# Swapping residues in a minibinder against an ethanolamine utilization protein

The target is a bacterial ethanolamine utilization protein.

Target sequence: MKKIMLIGRTSCGKTTLTQKLMNEEVKYKKTQAVSYKSRIIDTPGEYVENKIYYKSLLVLSADAKIIILVQSAIDGATLFPPKFSTMFPKKEVIGLVTKIDLEGADIERSKRFLLEAGATEVFTIGLNDKKGLEAIKKRLVMNES

Starting binder: QTEEEIENRFGALFFKSFLDYLDRMEENGEDPEDFDFDDFYREFYNEYRNEFSDEIFDRWYYYYRPFFQ

In silico complex, binder last:
């Protein structure tokens, strides 16, 4: 699994996703005694909420192969301007819509935000969403070759 | 060159120029909270106007002006 970086506003579900991926990695690798913590960069929400912190995003991205733009489905606005992905040349930029199970979720609006920001593909995840988590894991593992 | 390739090159230059502009503000002792998008964009346009059409500059101004307010 390549090193990944999560970008999204405060409370978009980045930390919960990070914990789910770490828990799945530990369980999968229990016979190898290898921690997956060093492969996920969970950025503070402030770094996308204020343009003066964009340099911090760029600096942190140097160690990442995959950038995940995280958008909550219950958020009617986005912090990702169109073509935001061009900030990360030569990185894979994908989207993730979180909180799809909550009342007021608008998945298609959220996908549109992420596609306009330049994500090349968009995944979704809700609470206890085993299928959603498996799809993300497959994408992250399939980056070997 | 495809339109997508041109847009990607423009975007990379836009972000590099923006971050370099903030670095110069810091070096000059200016508060980054005093950043003015129109001042930055005028400098960015003047630097690269011979490499890209005015249309792409107009589009990117429309894309980003609201996010920098």
């Amino acid at each position: 699994m390549k090193k990944i970086m999560l970008i999204g506003r405060t409370s978009c579900g980045k930390t919960t996703l990070t914990q789910k991926l770490m828990n799945e990695e530990v369980k999968y690798k229990k016979t190898q005694a290898v921690s997956y913590k060093s492969r996920i960069i969970d950025t503070p929400g402030e770094y996308v909420e204020n343009k003066i912190y964009y340099k911090s995003l760029l600096v942190l991205s140097a160690d990442a192969k995959i950038i995940i733009l995280v958008q909550s489905a219950i958020d009617g606005a986005t912090l990702f301007p169109p073509k935001f992905s061009t900030m990360f040349p030569k990185k894979e930029v994908i989207g993730l819509v979180t909180k799809i199970d909550l009342e007021g979720a608008d998945i298609e609006r959220s996908k549109r935000f992420l596609l306009e920001a330049g994500a090349t593909e968009v995944f979704t995840i809700g609470l206890n969403d085993k299928k959603g988590l498996e799809a993300i894991k497959k994408r992250l593992v399939m980056n070997e070759s | 060159q495809t339109e997508e390739e041109i847009e990607n090159r423009f975007g990379a230059l836009f972000f590099k120029s923006f971050l370099d502009y903030l670095d110069r503000m810091e070096e000059n002792g200016e508060d980054p909270e005093d950043f003015d998008f129109d001042d930055f964009y005028r400098e960015f346009y003047n630097e690269y106007r011979n490499e890209f059409s005015d249309e792409i500059f107009d589009r990117w101004y429309y894309y980003y002006r609201p996010f920098f307010q």

All structures and binding effects described here are computed, not measured.

## Y63N and F68H

Both swaps sit in the binder's third helix, where Y63 rests against target P82 and F68 against target K51.

Predicted affinity decreases sharply, and the variant has no reliably modelled position on the target. Smaller, more polar side chains probably cover the proline ring and the lysine's hydrocarbon stem poorly. The starting design remains the running best.

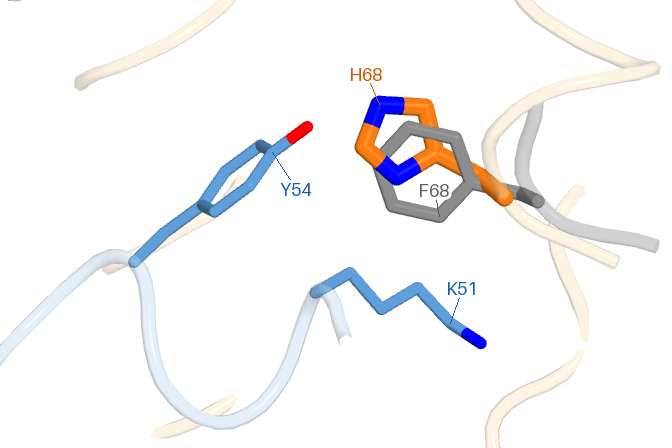
F68H beside target K51 and Y54, with the old side chain gray, the new one orange and target residues blue. Throughout, dashed lines are the polar contacts of just the one model drawn; the text goes by what most predictions agree on, which may be fewer bonds.

## F15L and F67W

F15, in the binder's first helix, contacts target Y54, F84, T86 and M87. F67, in the third, lies along the target loop from L79 to P82.

The pair is expected to reduce affinity and is dropped. L15 keeps only target F84 and M87, while W67 extends its reach to target T78. Leucine may underfill its site, or tryptophan may fit awkwardly despite the extra coverage.

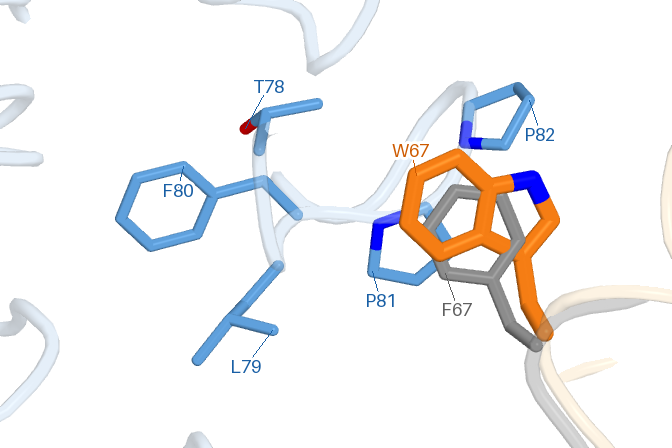
F67W along target residues T78 to P82.

## F15S, P32W and Y64V

Binder F15 sits against the patch around target F84, and P32, in a loop, grazes target I52. Binder Y64 touches target P81 and hydrogen-bonds to the P82 backbone.

This variant is discarded after a large decrease in predicted affinity. No dependable complex emerges. Losing two interface rings and a hydrogen bond is a plausible cause, although the bulky W32 could also contribute.

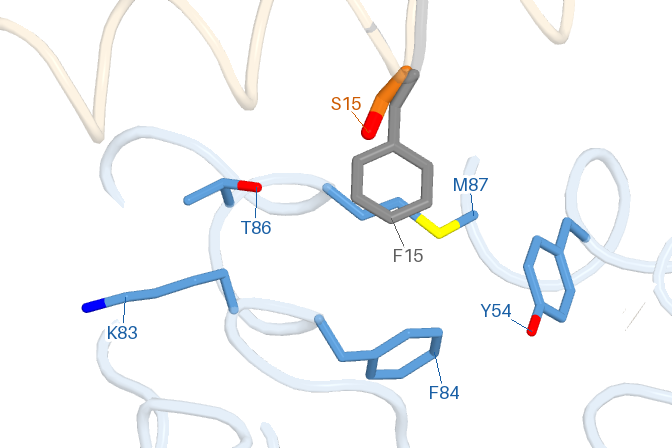
F15S overlaid on the earlier design's pose, near target Y54, F84 and M87.

## F18Y and F68D

These binder phenylalanines both touch target K51, and F18, in the first helix, also meets target Y54.

Predicted affinity decreases steeply, so neither swap stays. The binding arrangement becomes uncertain. Aspartate near lysine sounds attractive, but it probably cannot replace a ring lying against the nonpolar part of that side chain. F18Y may share the blame.

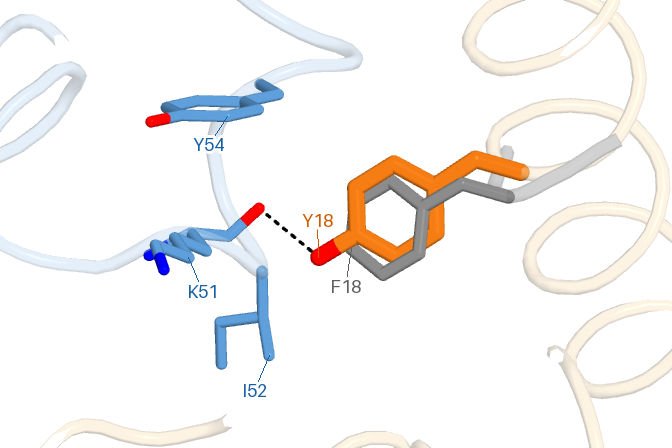
F18Y near target K51, I52 and Y54.

## Y64I and F68Y

Binder Y64 supplies the contact with target P81 and the hydrogen bond to P82, while F68 leans on target K51.

Together the swaps are expected to reduce affinity, leaving the running best unchanged. Y68 still meets K51 and I64 touches both prolines, but isoleucine has no hydroxyl and the bond to P82 disappears. That loss may outweigh the hydrogen bonds the first helix gains to target K83 and T86.

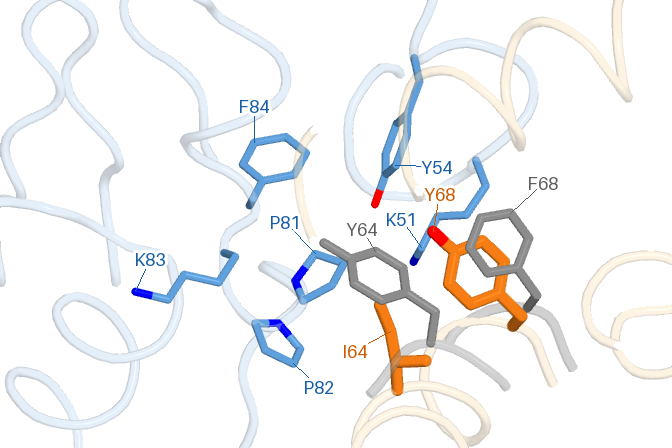
Y64I and F68Y with target K51, Y54 and P81 to F84.

## F15L and D23G

In the binder's first helix, F15 covers the patch around target F84 and D23 forms a salt bridge with target K55.

A large decrease in predicted affinity rules this pair out. The model cannot place the binder with confidence. L15 allowed a defined complex earlier, which casts suspicion on G23: glycine removes the charge pair and tends to loosen helices.

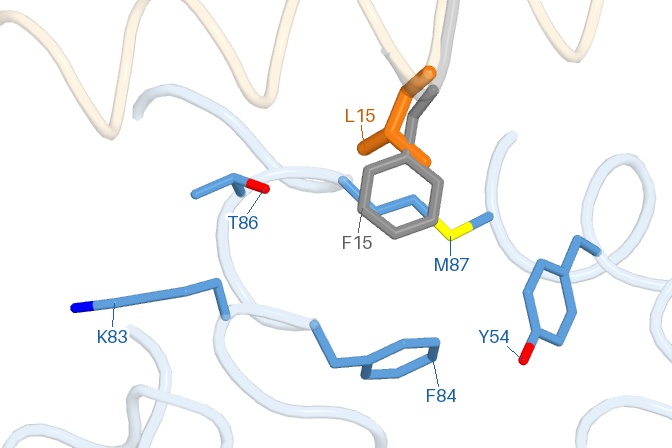
F15L superimposed on the earlier pose, with target Y54, F84, T86 and M87.

## L22A and P32L

Binder L22, in the first helix, only brushes target K51 and I52. P32 likewise makes faint contact with I52.

Predicted affinity decreases, and the starting design stays. L32 now sits against I52, while A22 has no consistent target contact. The new contact may not repay the lost leucine bulk or the proline's stiffening of the loop.

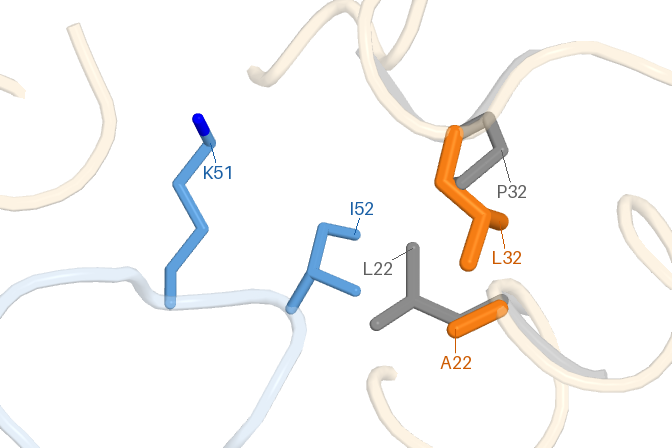
P32L and L22A near target K51 and I52.

## G11Y and Y63R

G11, in the binder's first helix, just reaches target T86. Binder Y63 lies against target P82.

The combination is expected to enhance affinity and becomes the running best. Y11 contacts target K83 and T86, and R63 keeps the P82 contact. Binder L19 gains target M87 and L22 settles against target I52, while F15 shifts from target Y54 and T86 toward K83. Added coverage could explain the gain, but neither swap is tested alone.

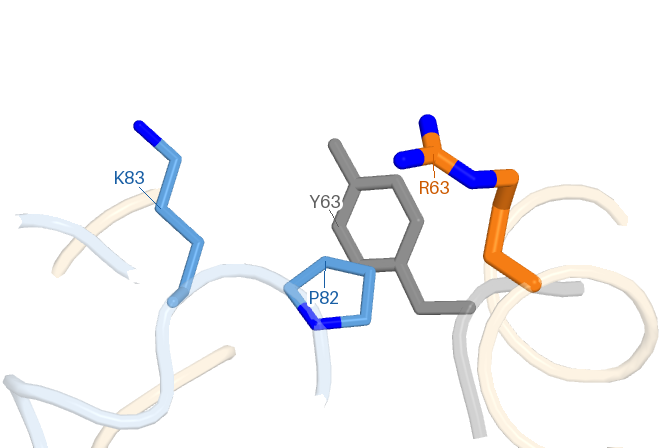
Y63R next to target P82 and K83.

## F15H, F67I and F68I

In the running best, binder F15 touches target P81, K83, F84 and M87. Binder F67 follows target L79 to P82, and F68 meets target K51, Y54 and P81.

Predicted affinity decreases greatly, and the variant is set aside. Its placement on the target is unreliable. Histidine is more polar than phenylalanine and isoleucine lacks a flat face, so the central nonpolar packing probably suffers.

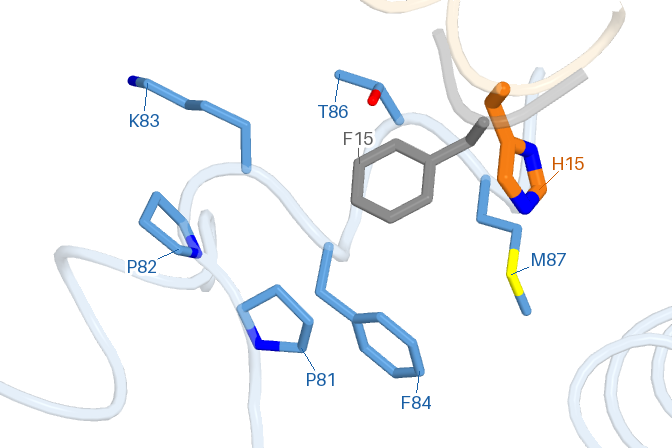
F15H laid over the earlier pose, among target P81 to F84, T86 and M87.

## F18Y and Q69E

Binder F18 rests on target K51 and Y54, and the terminal Q69 skims K51.

These swaps are expected to reduce affinity and are not kept. Y18 preserves the ring contacts and adds a hydrogen bond to the K51 backbone. E69 remains peripheral, and binder F35 loses contact with K51. The new bond may not cover the cost of taking a hydroxyl out of water.

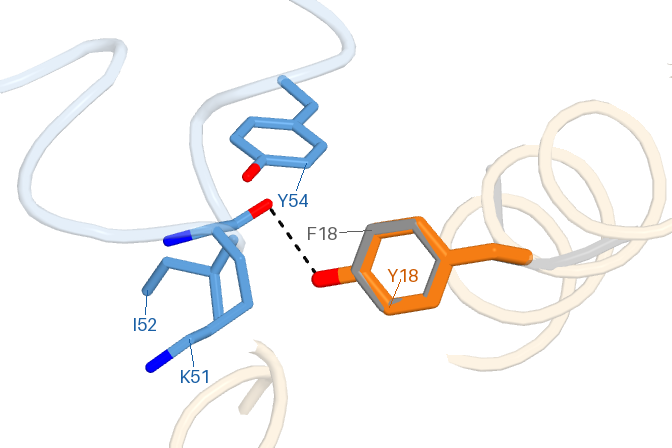
F18Y against target K51, I52 and Y54.

## L19F and F67W

L19, in the binder's first helix, nestles among target Y54, K55, L58 and M87. Binder F67 lines target L79 to P82.

Predicted affinity decreases, so the running best holds. F19 touches the same residues as leucine, and W67 again adds target T78. However, binder L22 loses target I52 and F68 loses target P81, suggesting that the larger rings displace their neighbors.

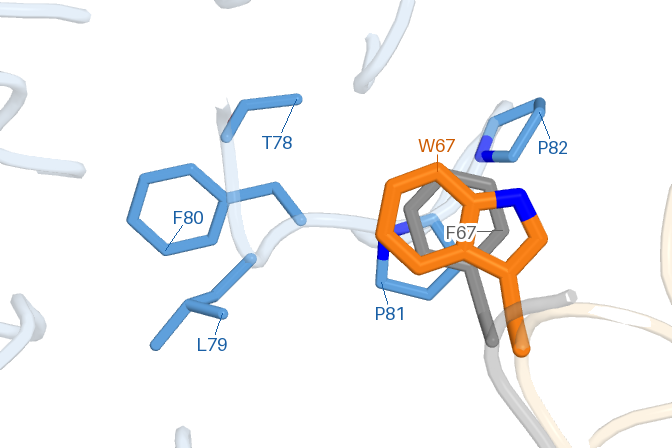
F67W beside the target loop from T78 to P82.

## F18Y and L22F

Binder F18 contacts target K51 and Y54. One turn along the helix, L22 contacts target I52.

The pair is expected to reduce affinity substantially and is dropped. Y18 again bonds to the K51 backbone, and F22 still touches I52, so the contacts do not explain the drop. Since F18Y cost less with Q69E, crowding by F22 is one possibility.

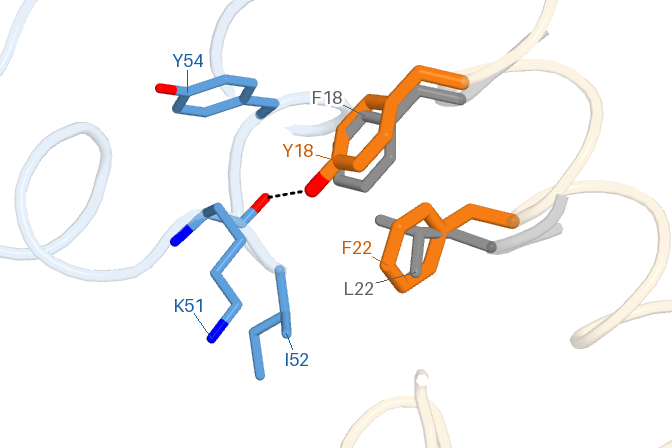
F18Y and L22F facing target K51, I52 and Y54.

## Y11R and R63K

Binder Y11 lies against target K83 and T86, and R63 against target P82.

Here predicted affinity decreases sharply, and neither swap carries forward. No trustworthy binding geometry is found. R11 may be repelled by target K83, and lysine at 63 lacks the flat end that arginine or an aromatic residue can present to a proline.

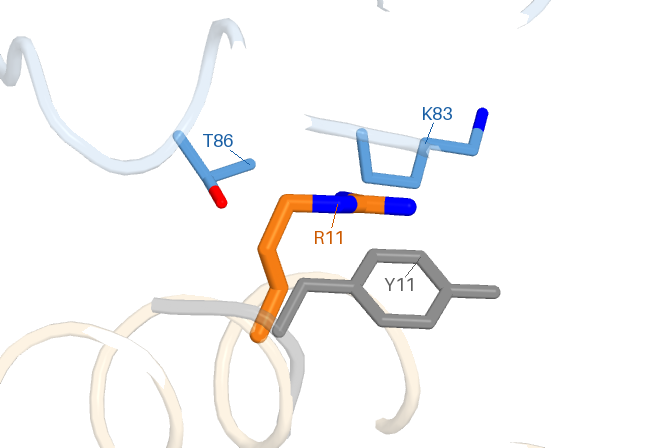
Y11R placed on the earlier design's pose, near target K83 and T86.

## E3L, F15Y and D58E

Binder E3, in the first helix, and D58, in the third, have no lasting target contacts. Binder F15 meets target P81, K83, F84 and M87.

Predicted affinity increases, making this the running best. Y15 keeps K83, F84 and M87 and trades the P81 contact for a hydrogen bond to the target's P82 backbone. That bond may help, but so may L3 and E58: though neither engages the target, leucine and glutamate both suit helices.

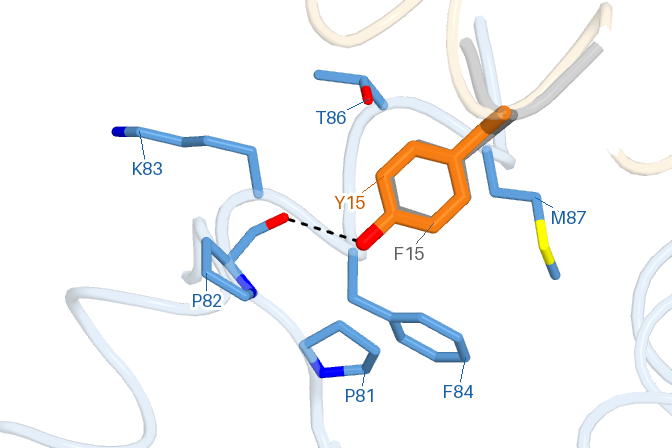
F15Y among target P81 to F84, T86 and M87.

## Y11G and I56F

Binder Y11 covers target K83 and T86, while I56, in the third helix, makes no stable target contact.

This pair is expected to enhance affinity, and both swaps join the running best. The restored G11 makes a backbone hydrogen bond to T86. Binder N8 now touches T86 and hydrogen-bonds to K83, although L22 loses target I52. Glycine may let the helix approach closely, while F56, still off the interface, could support the fold. Tyrosine at 11 is evidently dispensable here.

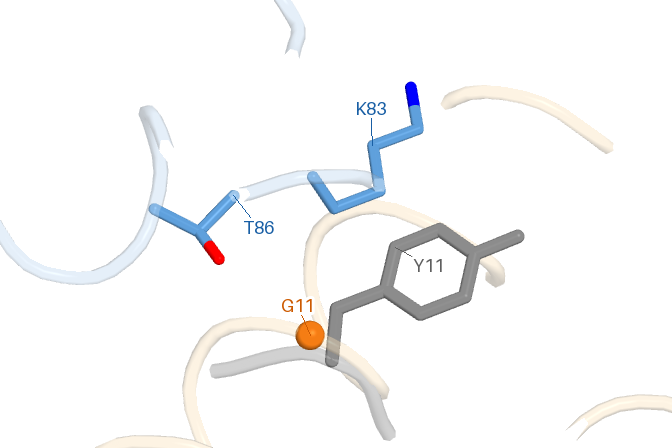
Y11G near target K83 and T86.

## Y15F and R63W

Binder Y15 bonds to the target's P82 backbone and touches target K83, F84 and M87. Binder R63 rests on P82.

Predicted affinity is essentially unchanged, so the running best stands. F15 loses the hydrogen bond but regains target P81, and binder N8 loses target T86. W63 touches P82 and reaches target E116. The changes may offset each other, or each may matter little.

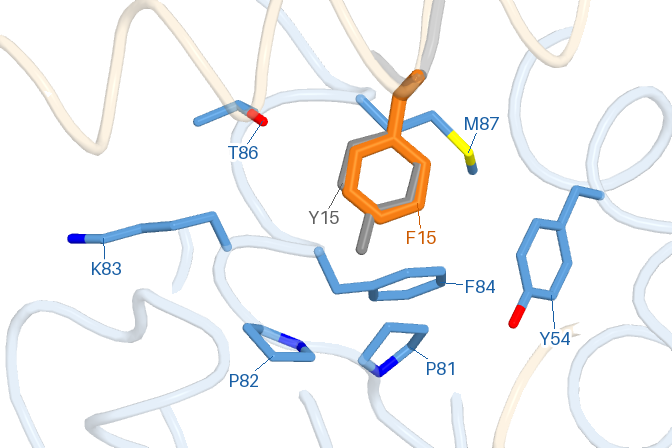
Y15F with target Y54, P81 to F84, T86 and M87.

## Y15F and R63Y

Again the swaps replace binder Y15, hydrogen-bonded to target P82, and R63, which lies against that proline.

The variant leaves predicted affinity about level and is not adopted. F15 contacts target P81, K83, F84 and M87, while Y63 only grazes P82. This variant differs from the start solely by E3L, I56F and D58E, yet matches the running best. Those swaps outside the interface therefore seem to carry much of the gain, perhaps by stabilizing the binder's shape.

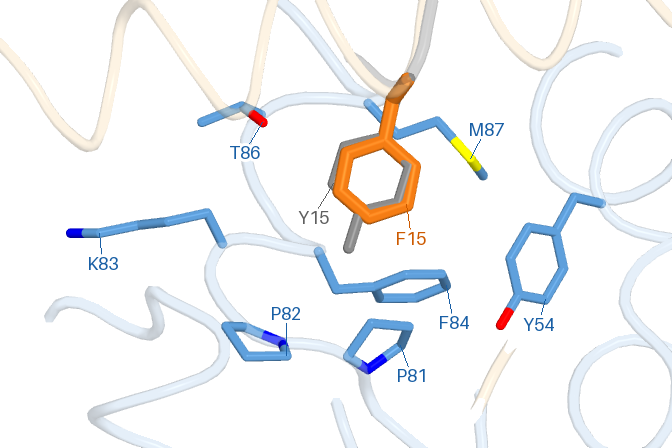
Y15F beside target Y54, P81 to F84, T86 and M87.

## What the predictions favor

The best design overall carries E3L, F15Y, I56F, D58E and Y63R. Its predicted affinity is far higher than the starting binder's, and its interface is modelled with confidence.

Final binder: QTLEEIENRFGALFYKSFLDYLDRMEENGEDPEDFDFDDFYREFYNEYRNEFSDEFFERWYYRYRPFFQ

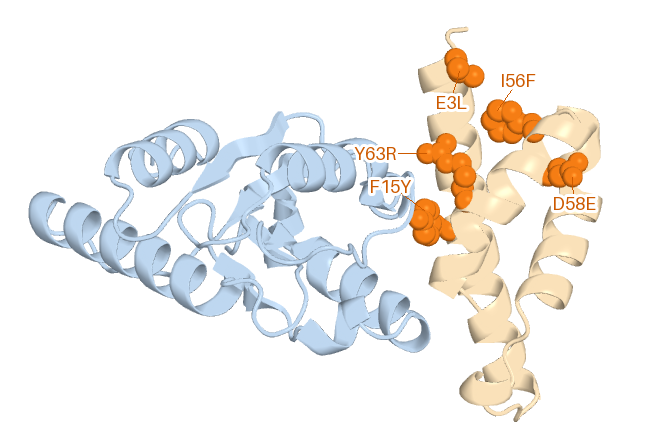
The final complex, with the target pale blue, the binder pale orange and side chains that differ from the start as orange spheres.

Because the swaps came in groups, preferences at single positions are inferences. The predictions favor an aromatic core: tyrosine or phenylalanine at binder 15 against target F84 and M87, phenylalanine at 18 and 68 against target K51 and Y54, and phenylalanine at 67 along target T78 to P82. Binder L19 fits among target Y54, K55, L58 and M87, and W60 covers target P82 and K83.

Around that core, they favor keeping binder Y64's hydrogen bond to target P82 and D23's salt bridge with target K55. Glycine at 11 accompanies close contacts from the first helix to target K83 and T86, although tyrosine is tolerated. Position 63 accepts arginine, tryptophan or tyrosine. Away from the target, L3, F56 and E58 are worth keeping together.

The predictions disfavor variants that trade core rings for small or polar side chains, enlarge binder positions 19, 22 or 67, add a hydroxyl at 18, or put arginine at 11 with lysine at 63. An extra contact is not enough on its own to raise predicted affinity.